# Mutating an antibody Fv against a MoaD/ThiS family protein

The target is a MoaD/ThiS family protein from a Candidatus Bathyarchaeota archaeon.

Target sequence: MKVKVKYFAIFREITNKRDEELELQEGATVKDLLKILSDKYGKKFKDLVFNGEIVSDRVLMLVDGVNIYSLNNLETKLNENSTFVILPPVGGGG

Starting Fv, numbered sequentially along each chain: VH: EVKLVESGGGLVKPGGSLKLSCAASGFNIDDFLMSWVRQTPEKRLEWVATILVEYGEAYSLDSVKGRFTFFRDNARNTLYLQMSSLRSEDTAMYFCSRLAFMGPEAYWGQGTLVTVSS VL: DVLMTQTPLSLPVGLGDQASISCRSSQSLLGSNGYSFLEWYLQKPGQSPKLLIYKGSSRASGVPDRFSGSGSGTDFTLKISRVEAEDLGVYYCFQIFQNPYTFGGGTKLEIK

Backbone model:
């Protein structure tokens, strides 16, 4: 199944891409997607997304416009042509 | 410092069009989710849209889909809202916002008034 | 859509009193991360809304500690321990759990 990933800010720099399409196994989750991306883009990507073994709560991740924390977090299932958006932690405006 | 300044509001007849601007400073709008929120004359707040500015894509109210479109001017760090087929229920103060999205800070402009009246 | 219901619609108080504002959502706002996808805003007359509370109970930057948010699931409360004149205005709850994001109808805090 095909999933579109859209990168914001530092994620564009790390990946050298605005977006990309990935082929995933049927039934793949956000966890599976993040593991593939972490393996592909290395420690810089992994260290932004994860705080130890848990996903950073400052990184916004949307599946079809919905924050994964209002879904099943890492266990959120992806569908054919799902859009995954990832925005980095920001220092806040102040 | 982060600032947002809206402009382009005015009086328009039903069925008319307006283009609103949101000029941003202190950050690059391409790096954030930007939103439009409106406040009716009855003081109700209504989220209108959240925009993936770099991609020109938006999640919006169903009632504005097909009538409101969003785009940016890269050179001016400005987000635009093109409104068309305006209705009386679109009358509101329109705020441009960088909403908090579970974070400790939110930024709103001063708003620009849109009045849709015969 | 998530319906947000605020009570009361108007809350007259004396300066120095405690104030309590209720917000009820039509479905749970509790995220899988253990936080509630609920924010509180204050709009003073002639101003844009200002963030007071995020994640259901966390004070936004620069917000005095007399403001506190509590509750989870569908029932949320904003408390002001000692109302000051600068606290007057309209308070809104706001859910960012799912699209469309929705505000409560507002609670006007005013002097008796």
């Amino acid at each position: 199944m095909k999933v579109k990933v859209k990168y914001f800010a530092i994620f564009r720099e790390i990946t050298n891409k605005r977006d990309e399409e990935l082929e995933l196994q049927e039934g793949a989750t956000v966890k599976d997607l993040l593991k593939i991306l972490s393996d592909k883009y290395g420690k810089k990507f992994k260290d932004l997304v994860f705080n130890g073994e848990i996903v950073s709560d400052r990184v916004l991740m949307l599946v079809d416009g919905v924050n994964i924390y209002s879904l099943n977090n890492l266990e959120t299932k992806l569908n054919e042509n799902s859009t995954f958006v990832i925005l980095p932690p920001v220092g806040g405006g102040g | 410092e982060v600032k947002l300044v809206e402009s382009g509001g005015g009086l328009v007849k039903p069925g008319g069009s307006l283009k609103l601007s949101c000029a941003a400073s202190g950050f690059n709008i391409d790096d954030f989710l930007m939103s439009w929120v409106r406040q009716t004359p009855e003081k109700r707040l209504e989220w209108v849209a959240t925009i993936l500015v770099e991609y020109g894509e938006a999640y919006s109210l169903d009632s504005v889909k097909g009538r409101f479109t969003f785009f940016r001017d890269n050179a001016r760090n400005t987000l635009y809202l093109q409104m068309s087929s305006l209705r009386s229920e679109d009358t509101a103060m329109y705020f441009c916002s960088r909403l908090a999205f579970m974070g400790p800070e939110a930024y709103w402009g001063q708003g620009t008034l849109v009045t849709v009246s015969s | 859509d998530v319906l947000m219901t605020q009570t009361p619609l108007s809350l007259p108080v004396g300066l120095g009193d405690q104030a309590s504002i209720s917000c009820r959502s039509s479905q749970s706002l509790l995220g899988s991360n253990g936080y509630s996808f609920l924010e509180w805003y204050l709009q003073k007359p002639g101003q844009s809304p200002k963030l007071l509370i995020y994640k259901g109970s966390s004070r936004a930057s620069g917000v005095p500690d007399r403001f506190s948010g509590s509750g989870s699931g569908t029932d949320f409360t904003l408390k002001i321990s000692r109302v000051e004149a600068e606290d007057l205005g309209v308070y809104y709850c706001f859910q960012i759990f799912q699209n469309p994001y929705t505000f409560g109808g507002g609670t006007k805090l005013e002097i008796k």

All structures and outcomes here come from computation, not from laboratory measurement.

## VH Arg98Tyr/VL Phe97Arg

Q: If VH Arg98Tyr/VL Phe97Arg were the only difference from the starting baseline, would predicted binding stay the same?

A: No, it would decrease. In CDR-H3, VH Tyr98 gains packing against target Val90, while in CDR-L3, VL Arg97 keeps the phenylalanine's contacts with target Ser70. However, the pose shifts, costing hydrogen bonds from VH Tyr55 and VL Ser32 to the backbone of target Tyr7 and Tyr69, respectively. These losses may outweigh the gain.

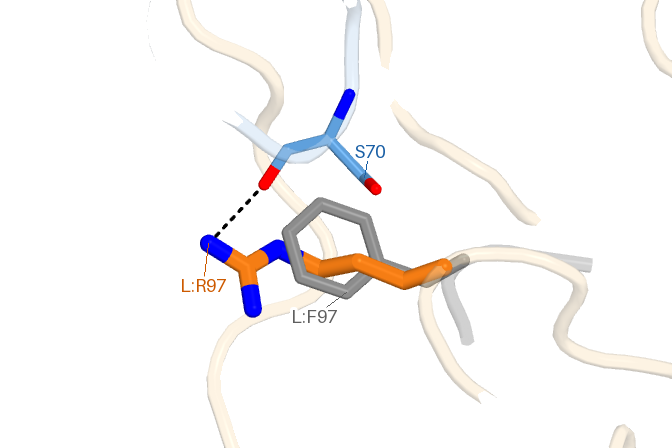
VL Phe97Arg beside target Ser70, with the old side chain gray, the new one orange and target residues blue. These views use one predicted model apiece and draw its polar contacts as dashes; only those that persist from model to model count as bonds in the text.

## VH Leu33Asn/Tyr107Arg

Q: What verdict would you give VH Leu33Asn/Tyr107Arg?

A: Very unfavourable; predicted binding drops sharply, and no reliable pose emerges. VH Leu33 in CDR-H1 rests against target Phe8 and Leu87, a hydrophobic patch that probably suits polar asparagine poorly. VH Tyr107 in CDR-H3 only grazes target Gly93 and Gly94, though its replacement could also contribute.

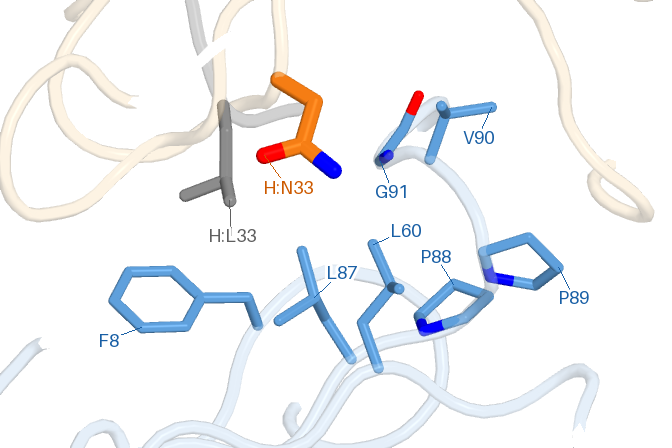
VH Leu33Asn with target Phe8, Leu60 and Leu87 through Gly91.

## VL Asn99Arg

Q: Does VL Asn99Arg bring about stronger predicted binding than the baseline's?

A: No, it weakens greatly. VL Asn99 in CDR-L3 hydrogen-bonds to the backbone of target Gly65. The longer, charged arginine may be hard to accommodate in this baseline, but the model offers no dependable pose to confirm that.

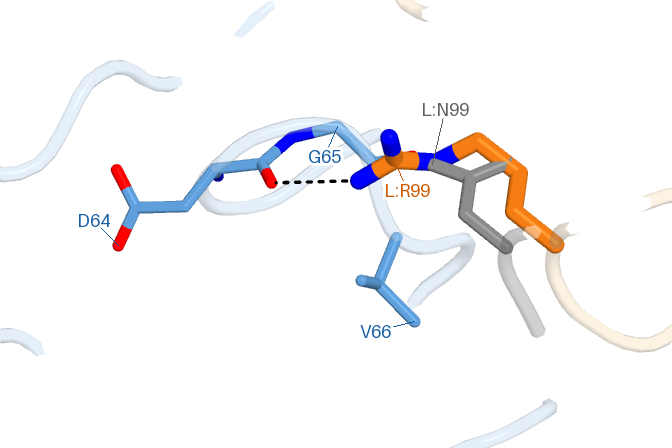
VL Asn99Arg near target Asp64, Gly65 and Val66.

## VH Leu33Ala

Q: With VH Leu33Ala as the only change, would predicted binding hold steady?

A: No, it would fall steeply, and the complex cannot be modelled with confidence. Alanine is nonpolar but probably too short to cover target Phe8 and Leu87. Because this mutation stands alone, it shows that the prediction depends heavily on VH Leu33.

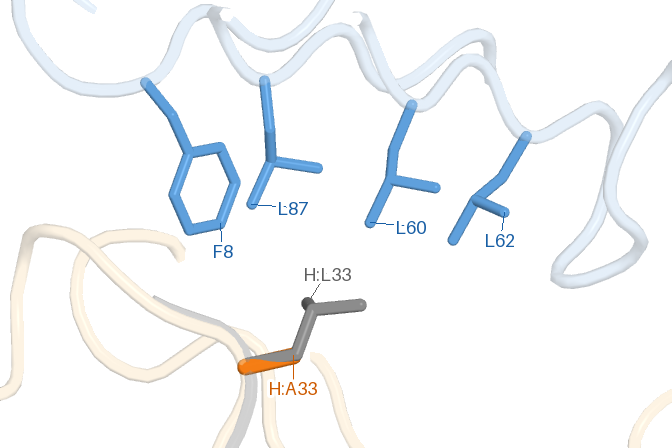
VH Leu33Ala laid onto the baseline pose, with target Phe8, Leu60, Leu62 and Leu87.

## VH Glu54Asp/VL Phe97Trp

Q: How would you judge VH Glu54Asp/VL Phe97Trp?

A: Unfavourable; predicted binding goes down, and the pose becomes uncertain. VH Glu54 in CDR-H2 packs against target Arg12 and forms a salt bridge with target Arg18. Aspartate keeps the charge with less reach, while tryptophan adds bulk beside target Ser70. Either could be responsible.

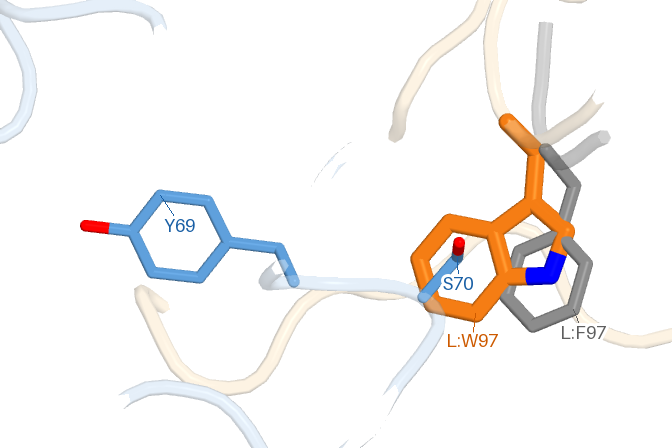
VL Phe97Trp near target Tyr69 and Ser70.

## VH Leu52Gln/Glu54Leu

Q: Does VH Leu52Gln/Glu54Leu strengthen predicted binding?

A: No, it weakens greatly, leaving no trustworthy pose. In CDR-H2, VH Leu52 lies against target Phe8 and Val85, and VH Glu54 pairs with target Arg18. The candidate puts a polar group on the hydrophobic patch and removes the charge facing the arginine, both plausible mismatches.

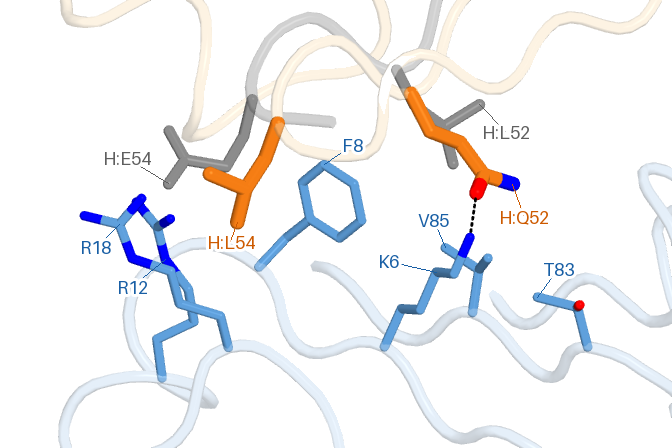
VH Leu52Gln/Glu54Leu with target Lys6, Phe8, Arg12, Arg18, Thr83 and Val85.

## VH Tyr55Phe/VL Ser32Tyr

Q: If only VH Tyr55Phe/VL Ser32Tyr set the candidate apart, would predicted binding remain the same?

A: No, it would increase, and both mutations enter the baseline. In CDR-H2, VH Phe55 gives up tyrosine's hydrogen bonds to the backbone of target Tyr7 and Arg18. It still packs against target Lys6, Phe8 and Arg18, and adds Asp19.

In CDR-L1, VL Tyr32 loses serine's side-chain bond to target Tyr69 but keeps the bond between their backbones. It lies across target Tyr69, Leu71, Asn72 and Asn73, hydrogen-bonding to Asn72. VH Glu54 also gains a salt bridge with target Arg12. Broader packing may explain the gain, though neither mutation is isolated.

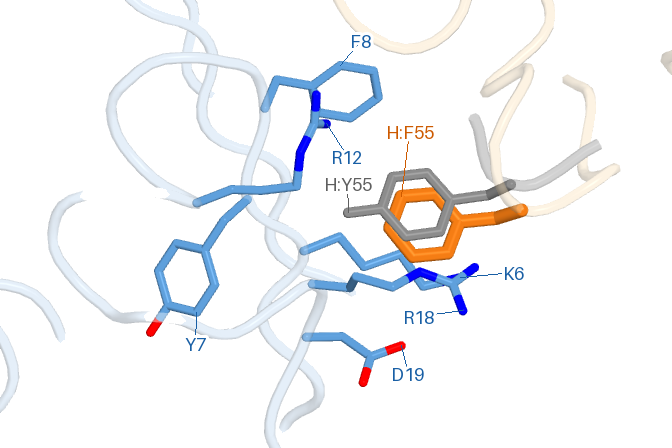
VH Tyr55Phe with target Lys6, Tyr7, Phe8, Arg12, Arg18 and Asp19.

## VL Asn33Gly/Phe97Arg

Q: What is the verdict on VL Asn33Gly/Phe97Arg?

A: Very unfavourable; predicted binding falls heavily, with no convincing pose. Glycine removes the side chain with which VL Asn33 meets target Tyr69 and may loosen CDR-L1. Arginine again replaces the ring beside target Ser70, so the loss could come from either site.

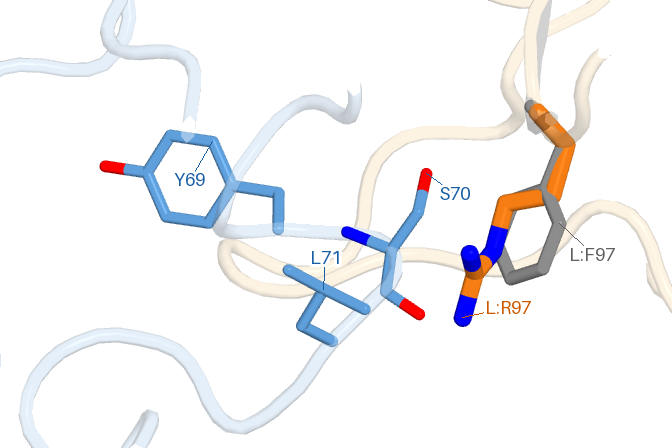
VL Phe97Arg laid onto the baseline pose, with target Tyr69, Ser70 and Leu71.

## VH Glu105Tyr/VL Phe97Leu

Q: Does VH Glu105Tyr/VL Phe97Leu give stronger predicted binding?

A: No, it is far weaker. VH position 105 in CDR-H3 has no stable target contact before or after. The Fv adopts a different pose, in which VL Leu97 leaves target Ser70 and merely brushes target Arg58 and Pro89. Phenylalanine may help fix the orientation, although every replacement of it comes with a second mutation.

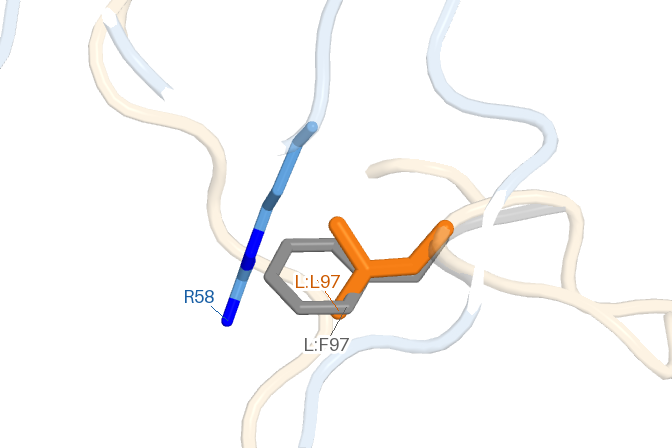
VL Phe97Leu near target Arg58, with the old binder laid onto the new pose.

## VH Asp31Arg/Phe55Lys

Q: Would predicted binding be unchanged by VH Asp31Arg/Phe55Lys?

A: No, it would decrease sharply. In CDR-H1, VH Arg31 loses aspartate's salt bridge with target Arg12, instead touching target Glu13 and bonding to Ala9 through the backbone. VH Lys55 finds no lasting contact. The pose shifts, and despite some new contacts, VH Leu52 leaves target Phe8 and Val85. Added positive charge probably suits this surface of lysine and arginines poorly.

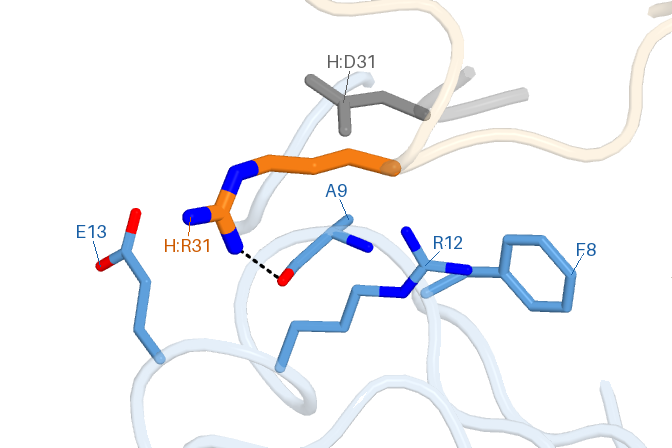
VH Asp31Arg with target Phe8, Ala9, Arg12 and Glu13.

## VL Phe37Leu

Q: How would you rate VL Phe37Leu?

A: Favourable; predicted binding goes up, and the mutation joins the baseline. In CDR-L1, VL Phe37 packs against target Asn67 and Tyr69, whereas leucine keeps only Asn67. The gain belongs to this mutation, but the contacts do not explain it. A smaller hydrophobic side chain may simply fit more easily.

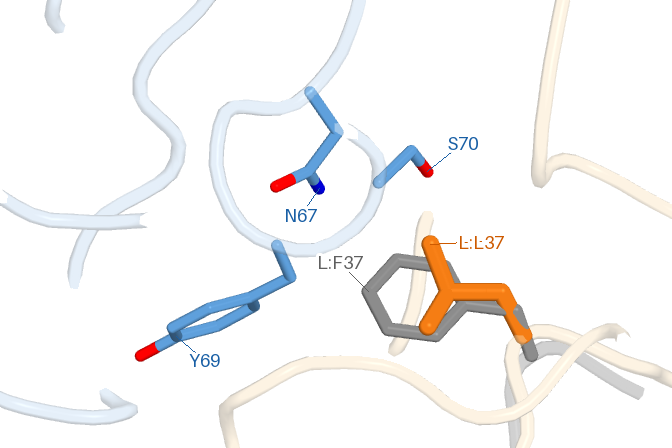
VL Phe37Leu with target Asn67, Tyr69 and Ser70.

## VH Glu57Asp/VL Tyr32Ser

Q: Does VH Glu57Asp/VL Tyr32Ser bring about stronger predicted binding?

A: Yes, and both mutations are carried forward. In CDR-H2, VH Asp57 keeps the salt bridge with target Lys6 on a shorter side chain. The restored VL Ser32 now hydrogen-bonds to the backbone of target Ile68, Tyr69, Leu71 and Asn73, a richer network than it had at the start.

VL Leu37 moves from target Asn67 to Tyr69, and VH Glu54 trades its salt bridge with target Arg12 for a backbone hydrogen bond to Arg18. Closer seating of the serine may help, but the two mutations' shares are unknown.

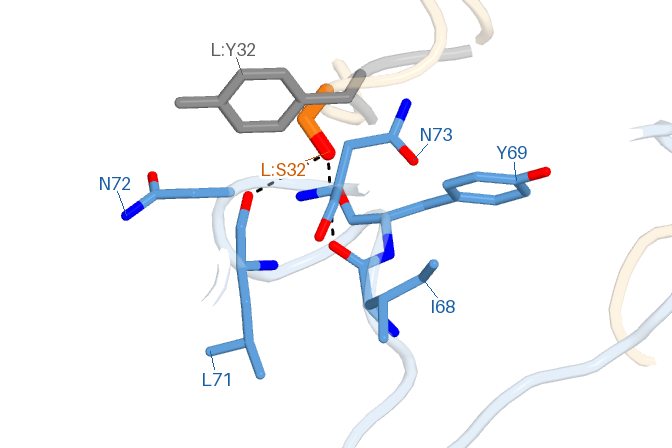
VL Tyr32Ser with target Ile68, Tyr69, Leu71, Asn72 and Asn73.

## VL Ser36Asn/Asn99Arg

Q: If VL Ser36Asn/Asn99Arg were the only difference, would predicted binding remain the same?

A: Yes, roughly, and the baseline stays. VL position 36 in CDR-L1 makes no consistent contact either way. VL Arg99 hydrogen-bonds to the backbone of target Gly65, which the asparagine now scarcely reaches, and VL Tyr35 engages target Asp57. The earlier cost of VL Asn99Arg thus appears to depend on the surrounding sequence.

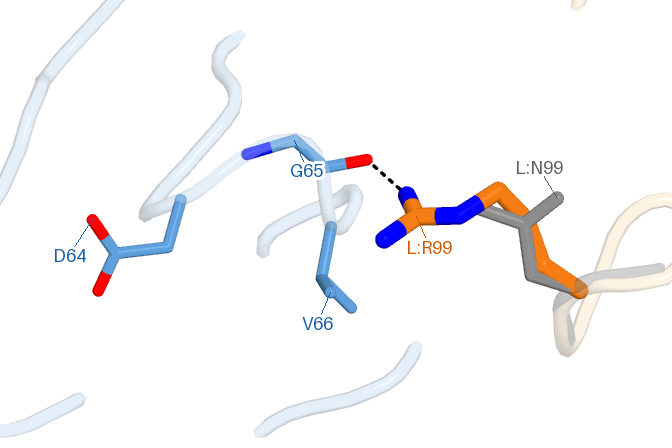
VL Asn99Arg beside target Asp64, Gly65 and Val66.

## VH Asp31Tyr/VL Leu37Trp

Q: What verdict would you give VH Asp31Tyr/VL Leu37Trp?

A: Very unfavourable; predicted binding goes far down. VH Tyr31 packs against target Ala9 and Arg12 but cannot form aspartate's salt bridge. VL Trp37 adds target Leu60 and Asn67 to its Tyr69 contact, while VL Ser32 loses bonds to the backbone of target Ile68 and Tyr69. Lost charge pairing and crowding could each outweigh the new contacts.

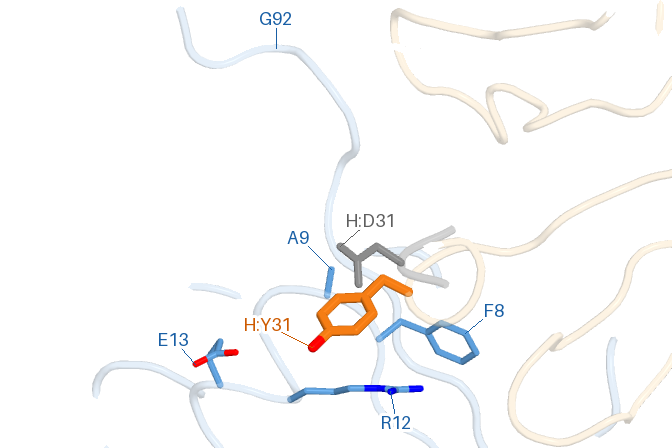
VH Asp31Tyr with target Phe8, Ala9, Arg12, Glu13 and Gly92.

## VH Leu33Ile/Asp57Met

Q: Does VH Leu33Ile/Asp57Met improve predicted binding?

A: No, it weakens greatly, and no pose is well supported. Isoleucine branches closer to the backbone than leucine and may fit target Phe8 and Leu87 less well. Neutral methionine cannot form a salt bridge with target Lys6, so isoleucine cannot take the blame alone.

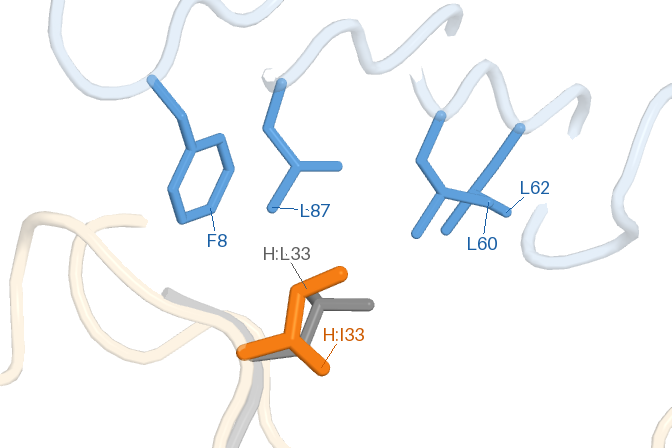
VH Leu33Ile laid onto the baseline pose, with target Phe8, Leu60, Leu62 and Leu87.

## VH Ile29Leu/VL Tyr35His

Q: With only VH Ile29Leu/VL Tyr35His changed, would predicted binding hold steady?

A: Yes, approximately, so neither is kept. VH position 29 in CDR-H1 has no regular target contact in either form. In CDR-L1, VL His35 gains a hydrogen bond to target Asp57, which may be worth little more than the bonds to water it replaces.

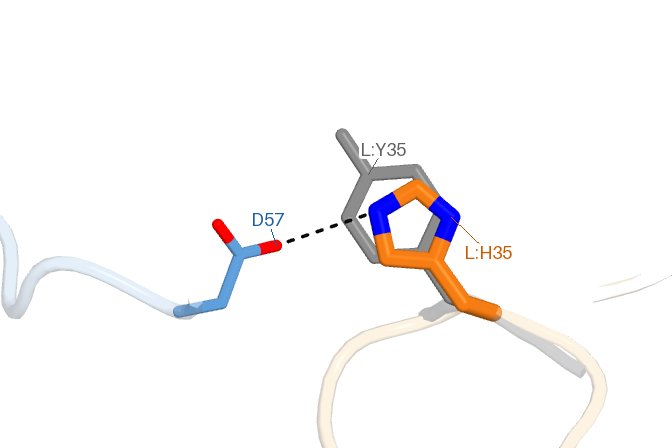
VL Tyr35His beside target Asp57.

## VH Glu54Arg/VL Ser32Asn

Q: How would you judge VH Glu54Arg/VL Ser32Asn?

A: Very unfavourable; predicted binding drops steeply, and the pose is unresolved. Arginine at VH 54 probably repels target Arg18, the glutamate's former partner. Asparagine at VL 32 may not reproduce serine's bonds to the target backbone, though the still larger tyrosine was tolerated there, so size alone is an unlikely cause.

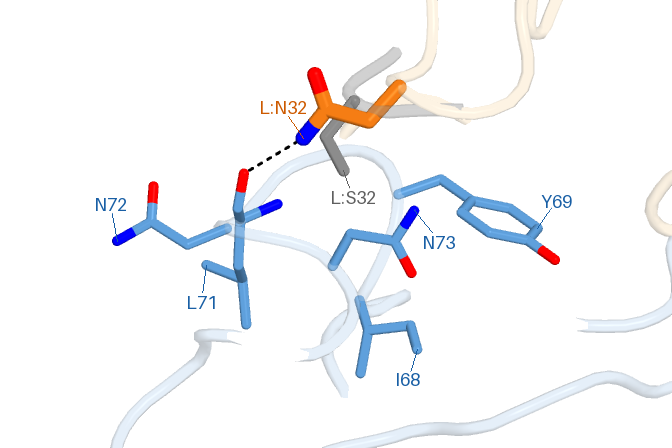
VL Ser32Asn with target Ile68, Tyr69, Leu71, Asn72 and Asn73.

## VH Phe55Tyr/Glu105Ser

Q: Does VH Phe55Tyr/Glu105Ser bring about stronger predicted binding?

A: No, it weakens. VH Tyr55 recovers its hydrogen bonds to the backbone of target Tyr7 and Arg18 but loses the packing against Asp19. VH Ser105 gives up glutamate's faint contact with target Gly94. Together with the earlier reverse swap, this suggests a preference for phenylalanine, though both comparisons include another mutation.

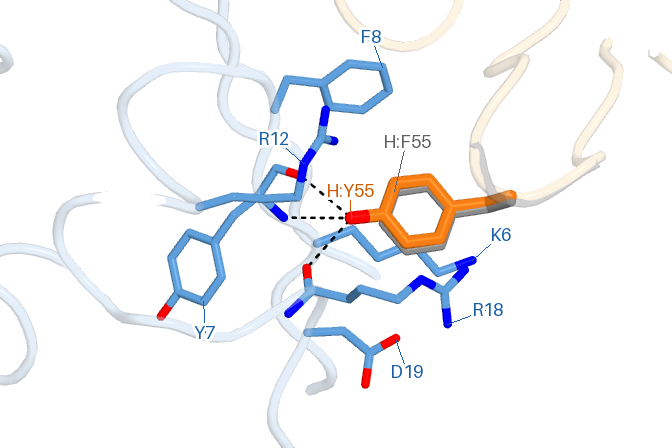
VH Phe55Tyr with target Lys6, Tyr7, Phe8, Arg12, Arg18 and Asp19.

## The best design: VH Tyr55Phe/Glu57Asp and VL Phe37Leu

The best design is the baseline established by VH Glu57Asp/VL Tyr32Ser, with VL 32 back at its original serine. It is predicted to bind far better than the starting Fv, and its interface is modelled with confidence.

Final sequence: VH: EVKLVESGGGLVKPGGSLKLSCAASGFNIDDFLMSWVRQTPEKRLEWVATILVEFGDAYSLDSVKGRFTFFRDNARNTLYLQMSSLRSEDTAMYFCSRLAFMGPEAYWGQGTLVTVSS VL: DVLMTQTPLSLPVGLGDQASISCRSSQSLLGSNGYSLLEWYLQKPGQSPKLLIYKGSSRASGVPDRFSGSGSGTDFTLKISRVEAEDLGVYYCFQIFQNPYTFGGGTKLEIK

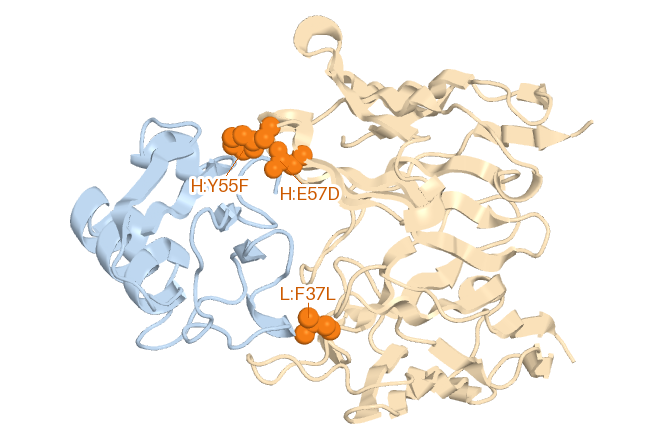
The final complex, with the target pale blue, the binder pale orange and side chains that differ from the start as orange spheres.

## What the target wants from a binder

The predictions favor leucines at VH 33 and 52 over the hydrophobic strand residues Phe8, Val85 and Leu87 of the target, with an aromatic ring, apparently best as phenylalanine, at VH 55. Around these, they favor acidic side chains: VH Asp31 for target Arg12, VH Glu54 for target Arg18 and VH Asp57 for target Lys6.

On the other side, they favor VL Ser32 bonding to the target backbone between Ile68 and Asn73, VL Asn33 and a modestly sized VL Leu37 against target Tyr69, and VL Phe97 against target Ser70. VL Lys55 pairs with target Asp57, though no candidate tests it.

The predictions argue against shrinking VH Leu33, putting polar groups on the hydrophobic patch, removing or reversing the acidic charges, and placing large rings at VL 37. Only the cases of VH Leu33Ala and VL Phe37Leu among these rest on single mutations. Extra contacts alone do not reliably improve predicted binding, especially when they displace established ones.